# Nanobody edits at the dnaaf10 interface

The target is dynein axonemal assembly factor 10 (dnaaf10) from Dictyostelium discoideum.

Target sequence: MSALGESNNKQNGKEILHNYVTKKLTSQPYSCQWIPTSCSVVTVGKKTSGGISKGDIKIHQLEFDDTSGDPKLNLVYENEFTNPFRCLSFFKQANQLQQQDNRKFITGDFNGQISEWDSDICDIPIWGVKGAHQGSISAIDAYADNLVVCGGKDGTIKVYDTRIKPNSANDNNGNNSSPISTFEQTNKSNCWSICTNDNNIIAGFENGDLNIYNLKTNSIQSTTKLNGGICSIDSNDRSNILNQFLITTNKSFISIASFNNNNNNNIEFKDYDINKEPNQTIWSGIYSPWNKKDNENIFTIAQGDGSVSMYRDDCKLIDKVLVSDLPILSLDYSKDRKGLLCCISLKKQLSILISPC

Starting nanobody, numbered sequentially rather than by an antibody scheme: EVQLVESGGGLVQAGGSLRLFCAASSFTFSSWSMAWLRQAPGKRREWVALISEGGDTDYADSVKDRFTISRDNAKNTVSLQMNSLKPEDTAIYFCATRQREHYPDSRYIFDWWGQGTQVTVSS

Modelled complex:
């Protein structure tokens, strides 16, 4: 199953970041990710009709016209659910490029519920927790086979193990499972972003707090405060998420955090202005899992001006594309096809991008 | 089905004032945030003002201190008072609404939109 194609932008003899195909959706997506070992994308979101909001899950498959070879996105699954979805996460692995059979994902919804889904059969969740948070779940991240970390409006961070079955026999209120860890905030700021592995959690908050938790000691390891609400967090290395991580904000800048051996192993933060206009939101940022021959860390960000931009980890711009005239909220790299990204916009669009790296 | 209807648009000379209204039907908007956005010819849609269900307001820099958003929950309406109008304020003005949610940037996240009303500011 080959990617069709390399970029068709060969007029100048070099590949550039560009929009490969875009499809208008019938609902507002809030998160998108590629299904492992596939050319399919899951989107989750919100569909409002008659003053009532419901959630939906859509799966689109990237296909090609038999005659022209042009790309198209075919809707192959769609269903509606009671609660609107805010976020989703497949289970990340220490080696992001290793093929895996686990095609399960976790959703967080606007009503504080988490749910686990089999992407091959999404009609009924296979695990879940009602009332995991008071109010919306704004951030979720999953690791390995079973670890789920979620955070939201109530300012708490909760850790779940999906292998622990809900205790329905003792729960008259529908509370099916207890978290294996809970971290609370004194200021109760909304948690907008999470990056986790089995050793650490990095959590970002609306008020600019950035907290690092140690899962082995069940305690807070570090706190830092940035001058902007923290919209997303991603690490260059899922086996050691503190090695280097990218923080995007709603104040027109990003921060790259890195480990500094020369300063008693402290984490240093380096801020970069991305947009000249103040108070611009950088909704999402992620590292490419695909290393070039020179072993360079490359990341891509999605912005409120509708653009997607690729950078080296010294924040030199590689390329930029305008995808929509409304904000881009979420993006994801394929781990199966080098150079493919998916992203979604507030204009109800799912787009596939081709990138040079 | 929620319907939002704007009114109060028209032609006005620079330096003048105009008041826009947005009426909602088929729901009580007291638990919803309301906003005004605008779109000039050939330009993308731009956020203008927001009022939360609790009455907190926010404004785009280009209209701050000239425009005032307010709501009347008893009449199920929201209004935009526009003072010191400039030719650059010429646009179709849309009202929009959403349920209360907290996002990193909610200036463009809305469940329902009106059809728009034209405001033209002559020099």
């Amino acid at each position: 199953m080959s990617a069709l194609g390399e970029s068709n932008n060969k007029q100048n003899g070099k590949e550039i970041l560009h929009n490969y195909v875009t499809k208008k959706l019938t609902s507002q997506p809030y998160s998108c990710q590629w299904i492992p070992t596939s050319c399919s994308v899951v989107t989750v979101g919100k569909k409002t009709s008659g003053g009532i909001s419901k959630g939906d899950i859509k799966i689109h498959q990237l296909e090609f016209d038999d005659t022209s070879g042009d790309p198209k996105l075919n809707l192959v699954y769609e269903n509606e659910f009671t609660n609107p979805f805010r976020c989703l996460s497949f289970f990340k692995q220490a080696n992001q490029l290793q093929q895996q059979d686990n095609r399960k994902f976790i959703t967080g919804d606007f009503n504080g519920q988490i749910s686990e889904w089999d992407s091959d059969i999404c009609d009924i969740p296979i695990w879940g927790v009602k009332g995991a948070h008071q109010g919306s779940i704004s951030a979720i991240d999953a690791y390995a086979d079973n670890l789920v970390v979620c955070g939201g409006k109530d300012g708490t961070i909760k850790v779940y193990d999906t292998r622990i079955k809900p205790n329905s026999a003792n729960d008259n209120n529908g509370n099916n499972s207890s978290p294996i860890s809970t971290f609370e905030q004194t200021n109760k700021s909304n948690c907008w972003s999470i990056c986790t592995n089995d050793n650490n959690i990095i959590a970002g908050f609306e008020n600019g707090d950035l907290n690092i938790y140690n899962l082995k000691t069940n305690s807070i390891q570090s706190t830092t405060k940035l001058n902007g609400g923290i919209c997303s967090i991603d690490s260059n290395d899922r086996s050691n998420i503190l090695n280097q991580f990218l923080i995007t904000t709603n104040k027109s800048f990003i921060s790259i955090a890195s480990f500094n051996n020369n300063n008693n192993n402290n984490i240093e933060f380096k801020d970069y202005d991305i947009n000249k206009e103040p108070n611009q939101t950088i909704w999402s940022g992620i590292y490419s899992p695909w290393n070039k021959k020179d072993n360079e860390n490359i990341f891509t960000i999605a912005q409120g001006d509708g653009s997607v931009s690729m950078y080296r980890d010294d924040c030199k711009l590689i390329d930029k594309v305008l995808v929509s005239d409304l904000p881009i909220l979420s993006l994801d790299y394929s781990k199966d096809r080098k150079g493919l990204l998916c992203c979604i916009s507030l204009k109800k669009q799912l787009s596939i991008l081709i990138s040079p790296c | 089905e929620v319907q939002l209807v704007e009114s109060g648009g028209g032609l006005v000379q620079a330096g003048g004032s105009l008041r826009l209204f947005c009426a909602a039907s088929s729901f009580t908007f007291s638990s919803w945030s309301m906003a005004w956005l605008r779109q000039a010819p050939g330009k993308r849609r731009e956020w203008v003002a927001l009022i939360s269900e609790g009455g907190d307001t926010d404004y785009a820099d280009s209209v701050k201190d000239r425009f005032t958003i307010s709501r009347d929950n008893a009449k199920n309406t929201v209004s935009l008072q526009m003072n010191s109008l400039k030719p650059e304020d010429t646009a179709i003005y849309f009202c929009a609404t959403r349920q209360r949610e907290h996002y990193p940037d909610s200036r463009y996240i809305f469940d329902w939109w009106g059809q728009g009303t034209q405001v033209t500011v002559s020099s």

Every structure and binding outcome here comes from prediction, with nothing measured.

## CDR3 positions 102 and 111

What does His102→Leu do in the binder's third complementarity-determining region, CDR3? Computed binding goes down. Neither this candidate nor the starting nanobody can be placed reliably on the target, so no contacts explain the difference. The starting sequence remains the template, the best design so far and the base for the next edit.

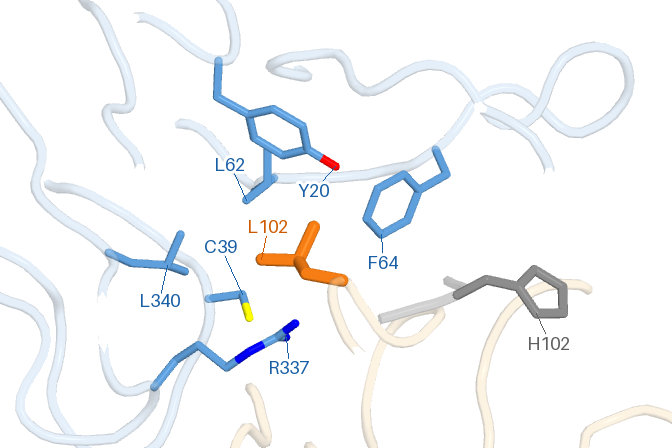
His102→Leu is shown near target Tyr20, Phe64 and Arg337, with the old binder laid onto the new pose, the old side chain gray, the new one orange and target residues blue. Here and below, any dashes link polar atoms that lie close in one sampled model; the text follows the consensus of the predictions, so the two can differ.

How does Asp111→Tyr fare, further along CDR3? It comes out behind in the prediction. A small acidic side chain becomes a large aromatic one, but with both binding modes uncertain, the cause is unclear. Asp111 stays.

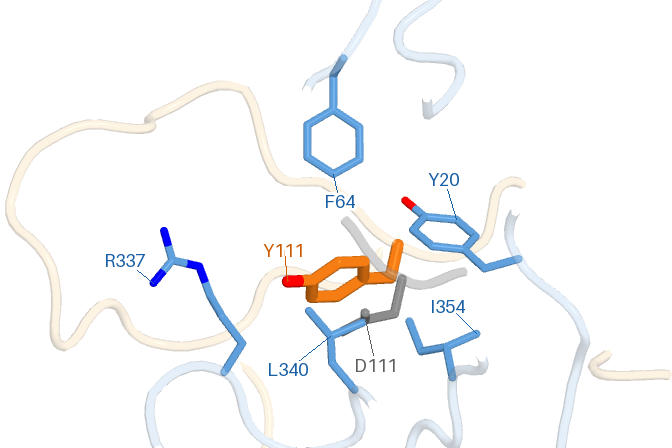
Asp111→Tyr is shown near target Tyr20, Phe64 and Ile354, with the old binder laid onto the new pose.

What about His102→Val? Predicted binding is improved, and this candidate becomes the template. The nanobody now has a credible placement, with Val102 just grazing target Asn190, Trp192 and Glu206. Such light contact explains little. Since leucine fares worse than histidine, hydrophobicity alone is an unlikely cause; valine's compact, branched shape may suit the loop.

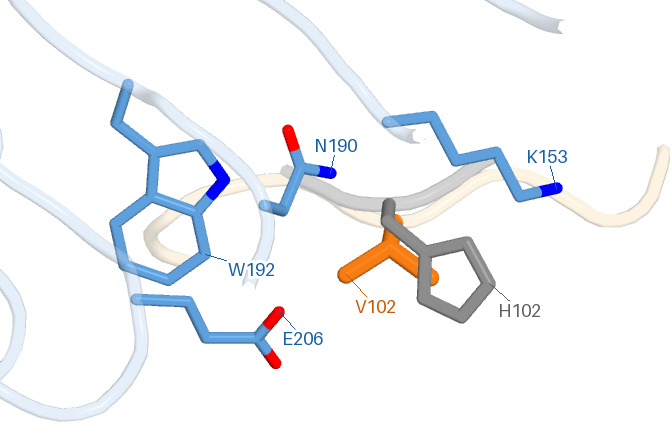
His102→Val is shown with target Lys153, Asn190, Trp192 and Glu206.

## The middle of CDR3

Does Arg107→Gln change the prediction? Yes, the candidate is predicted to bind more weakly. In the template, Arg107 hydrogen-bonds to the backbone of Asn279 in a target loop, whereas the glutamine version has no dependable placement. Glutamine can also donate hydrogen bonds, so arginine's reach or charge may matter.

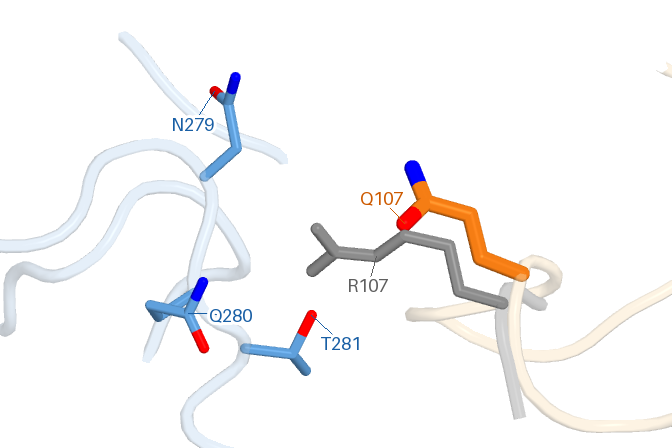
Arg107→Gln is shown with target Asn279, Gln280 and Thr281.

What follows from Pro104→Leu? Predicted binding is reduced. Pro104 rests against Trp192, Cys231 and Trp283 on the target's strands, and its backbone hydrogen-bonds to target Asn250. With leucine, the complex becomes uncertain. Both residues are nonpolar, but proline restricts the backbone and often sits well against aromatic rings, which may be what this patch needs.

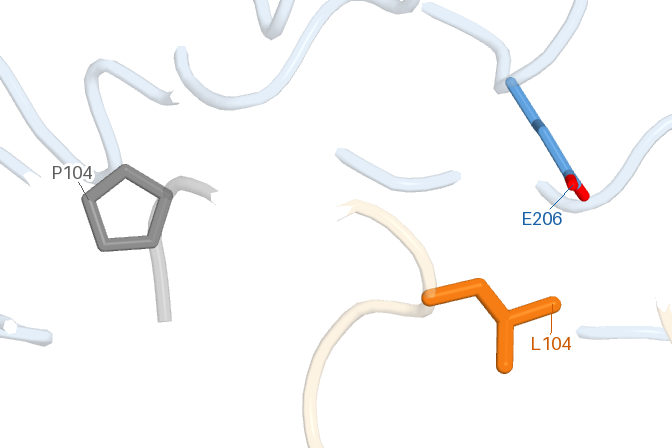
Pro104→Leu is shown near target Glu206, with the old binder superimposed on the new pose.

How does Glu101→Gln compare with the template? The edit is predicted to be damaging. Glu101 lies against target Phe110 and hydrogen-bonds to target Ser136; the edited nanobody cannot be positioned with confidence. Glutamine keeps nearly the same shape, suggesting that the negative charge contributes.

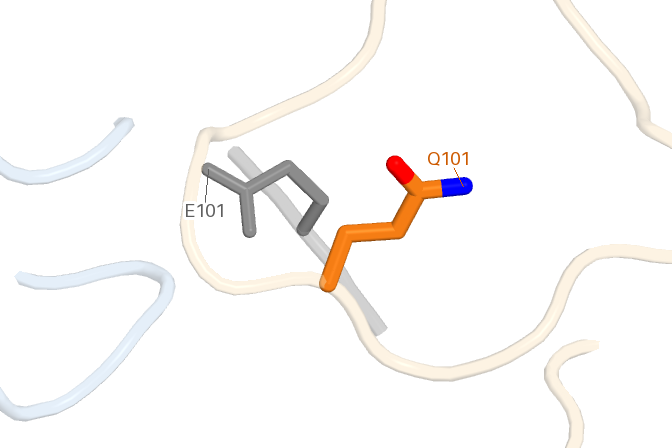
Glu101→Gln is shown with the old binder laid onto the new pose and no target residue close enough to draw.

And Pro104→Tyr? Computed binding goes down, so the template keeps proline. Tyrosine could in principle stack with target Trp192 or Trp283, but no reliable arrangement replaces proline's contacts. Like leucine, it is larger and frees the backbone, and either feature could be responsible.

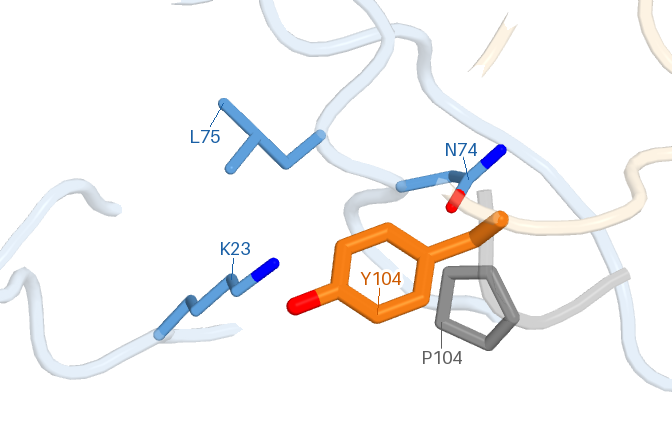
Pro104→Tyr is shown near target Lys23, Asn74 and Leu75, with the old binder superimposed on the new pose.

## Around the target's Gly50 and Gly51

What happens with Trp112→Tyr, at the end of CDR3? Computed binding goes up sharply, and the edit joins Val102 in the template. Tryptophan leans on target Thr48. Tyrosine keeps that contact, also meets target Gly51, and hydrogen-bonds to the backbone of Gly50 and Gly51. Glycine leaves the backbone accessible, which plausibly suits a slimmer ring carrying a hydroxyl.

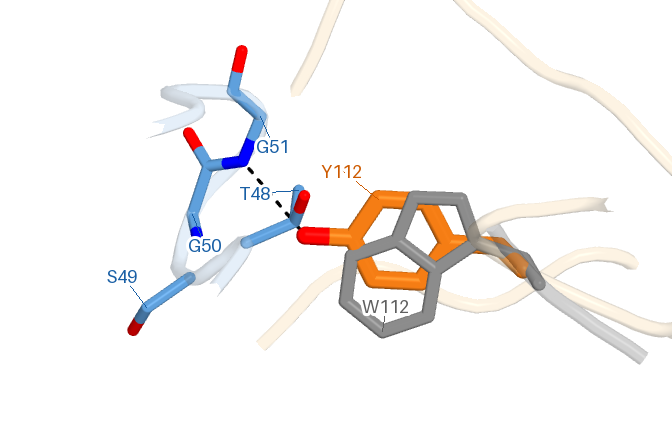
Trp112→Tyr is shown with target Thr48, Ser49, Gly50 and Gly51.

What does Trp32→Phe do in CDR1? This candidate comes out far behind in the prediction. Trp32 lies against target Gly51, while phenylalanine makes no consistent target contact. Elsewhere, binder Asp111 loses its hydrogen bond and packing with target Thr48, and binder Tyr112 loses its bond to target Gly50, although framework Glu1 gains one to that backbone. The larger ring may therefore support neighbouring contacts as well as its own.

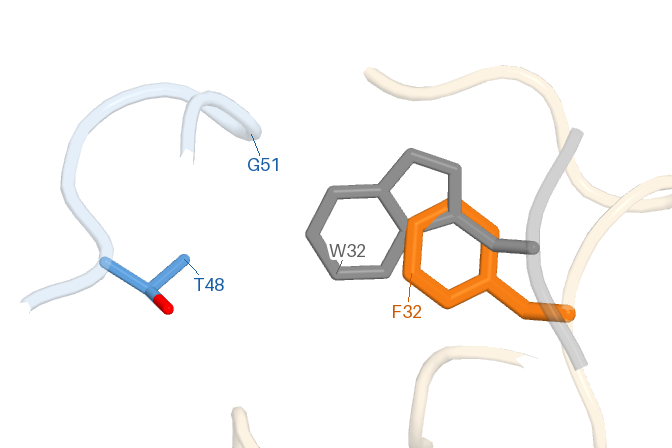
Trp32→Phe is shown with target Thr48 and Gly51.

How does Trp32→Leu/Tyr103→Leu fare, spanning CDR1 and CDR3? Predicted binding is greatly reduced. In the template, Trp32 meets target Gly51, while Tyr103 sits against target Asn190 and Trp192 and hydrogen-bonds through its backbone to target Arg86. The leucine pair gives no trustworthy placement. Losing broad aromatic surfaces may be the cause, but the blame cannot be divided between the edits. Neither is kept.

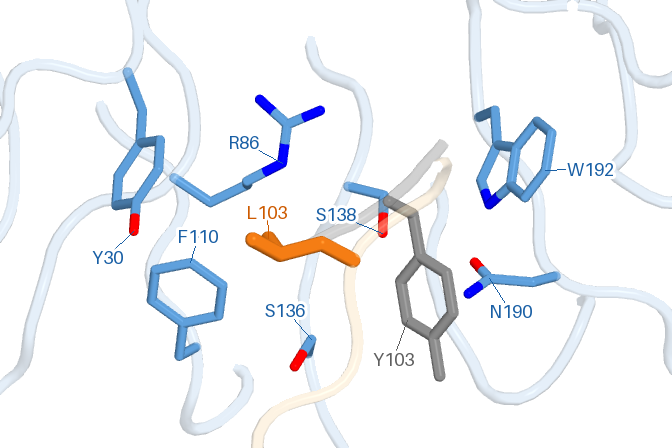
Tyr103→Leu is shown with target residues including Arg86, Phe110, Asn190 and Trp192.

## The flanks of CDR3

What is the effect of Arg107→Lys? The candidate is predicted to bind much more weakly. Arginine's hydrogen bond to the target's Asn279 backbone gives way to an uncertain complex, even though the positive charge remains. Together with the glutamine result, this suggests that arginine's length and flat, hydrogen-donating guanidinium group matter more than charge alone.

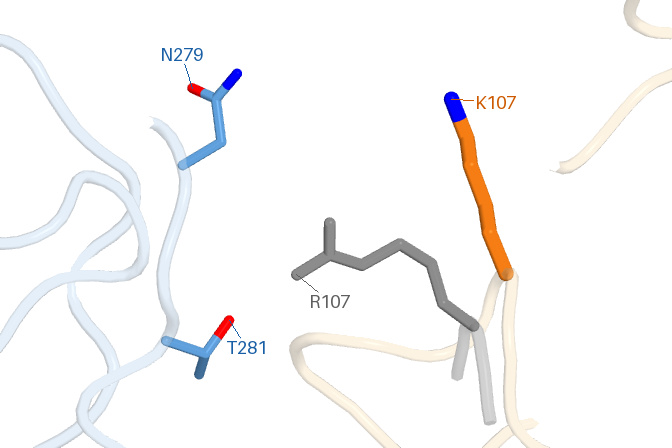
Arg107→Lys is shown with target Asn279 and Thr281.

Where does Gln99→Asp/Arg100→Gln lead? The pair is predicted to be strongly advantageous, and both edits enter the template. Gln99 only brushes target Gly51 and Ser53, whereas Asp99 forms a salt bridge with target Lys46 and a hydrogen bond to Ser53. Gln100 keeps arginine's bond to the backbone of target Phe110, gives up the one to target Asn111, and now nestles against Phe110. Binder Glu1 also gains a bond to the target's Gly50 backbone. The new charge pairing is an appealing explanation, but neither edit is tested alone.

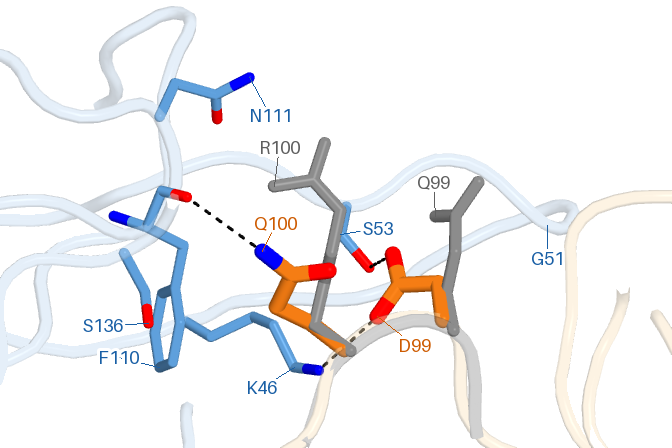
Gln99→Asp/Arg100→Gln is shown with target residues including Lys46, Ser53, Phe110 and Asn111.

What does Ile109→Tyr bring? Computed binding goes down steeply, and isoleucine stays. Ile109 makes nonpolar contact with target Trp283 and Leu346. Tyrosine keeps Leu346 but leaves Trp283, lying against target Tyr30 and hydrogen-bonding to it and to target Lys46.

Elsewhere, binder Arg44 gains contacts with target Gln280 and Asp305, and binder Tyr108 with target Pro327. However, binder Glu1, Val2 and Tyr112 all lose contacts with target Gly50. The bulkier ring may shift the nanobody away from that loop, a cost the new hydrogen bonds apparently do not repay.

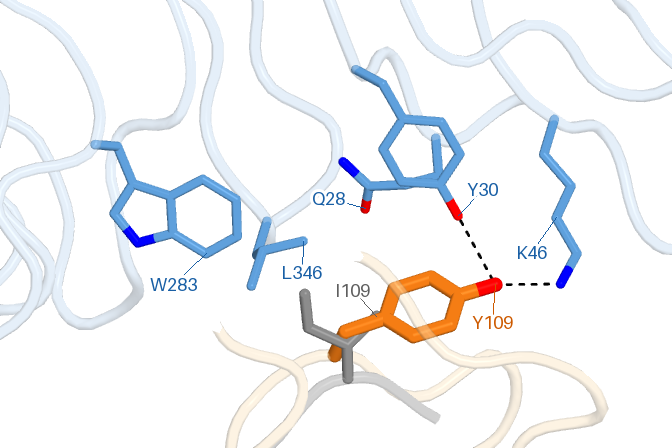
Ile109→Tyr is shown with target Gln28, Tyr30, Lys46, Trp283 and Leu346.

How does Asp99→Tyr/Pro104→Tyr compare? It falls far behind the template in the prediction. Asp99 pairs with target Lys46 and bonds to Ser53, and Pro104 fits against target Trp192, Cys231 and Trp283; with the tyrosines, no binding mode is convincing. Pro104→Tyr is already unfavorable alone in an earlier template, so the separate effect at position 99 is unknown.

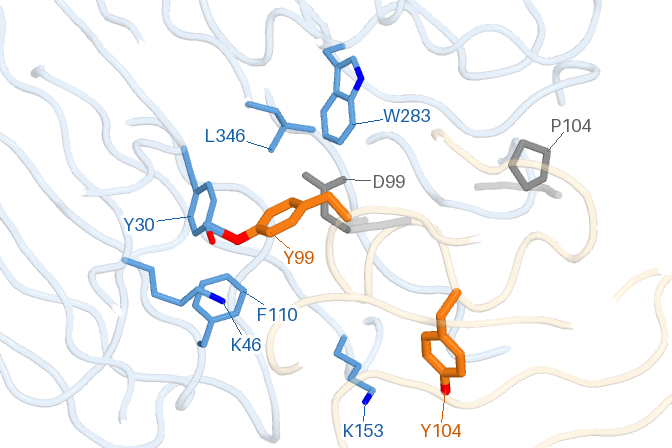
Asp99→Tyr/Pro104→Tyr is shown near target Lys46, Phe110 and Trp283, with the old binder laid onto the new pose.

## The whole interface

The best design carries Gln99→Asp/Arg100→Gln/His102→Val/Trp112→Tyr. It is predicted to bind far more tightly than the starting nanobody, with a confidently modelled interface.

Its sequence: EVQLVESGGGLVQAGGSLRLFCAASSFTFSSWSMAWLRQAPGKRREWVALISEGGDTDYADSVKDRFTISRDNAKNTVSLQMNSLKPEDTAIYFCATRDQEVYPDSRYIFDYWGQGTQVTVSS

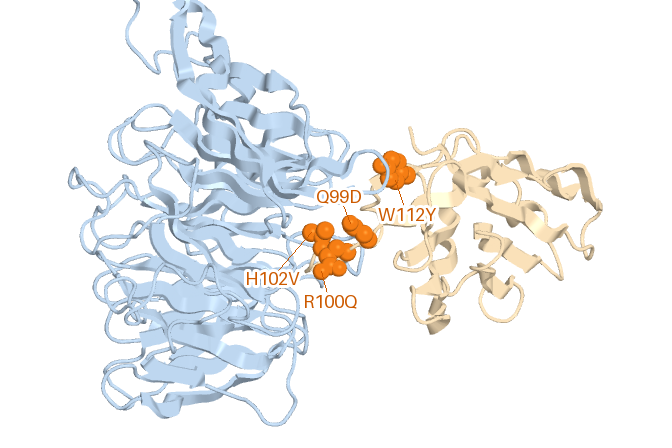
The final complex is shown with the target pale blue, the binder pale orange and side chains that differ from the start as orange spheres.

The predictions favor an interface carried mainly by CDR3, with compact nonpolar side chains against the target's aromatic residues. Binder Pro104 meets Trp192 and Trp283, Ile109 meets Trp283 and Leu346, and Val102, in this complex, meets Tyr30, Arg86 and Phe110. Binder Tyr103 adds a ring against target Trp192, though it is never edited alone.

Around this core, the favored binder offers acidic Asp99 and Asp111 to target Lys46, Gln100 to Phe110, and Arg107 to the Asn279 backbone, and it retains Glu101. Its untested Asp105 hydrogen-bonds to target Thr281. At the target's glycine loop, the predictions prefer tryptophan at binder position 32 and tyrosine at 112, accompanied by Glu1, Val2 and Phe27.

They argue against leucine at 102, bulkier residues at 104, 109 or 111, a smaller ring at 32, and even conservative replacements of Glu101 or Arg107.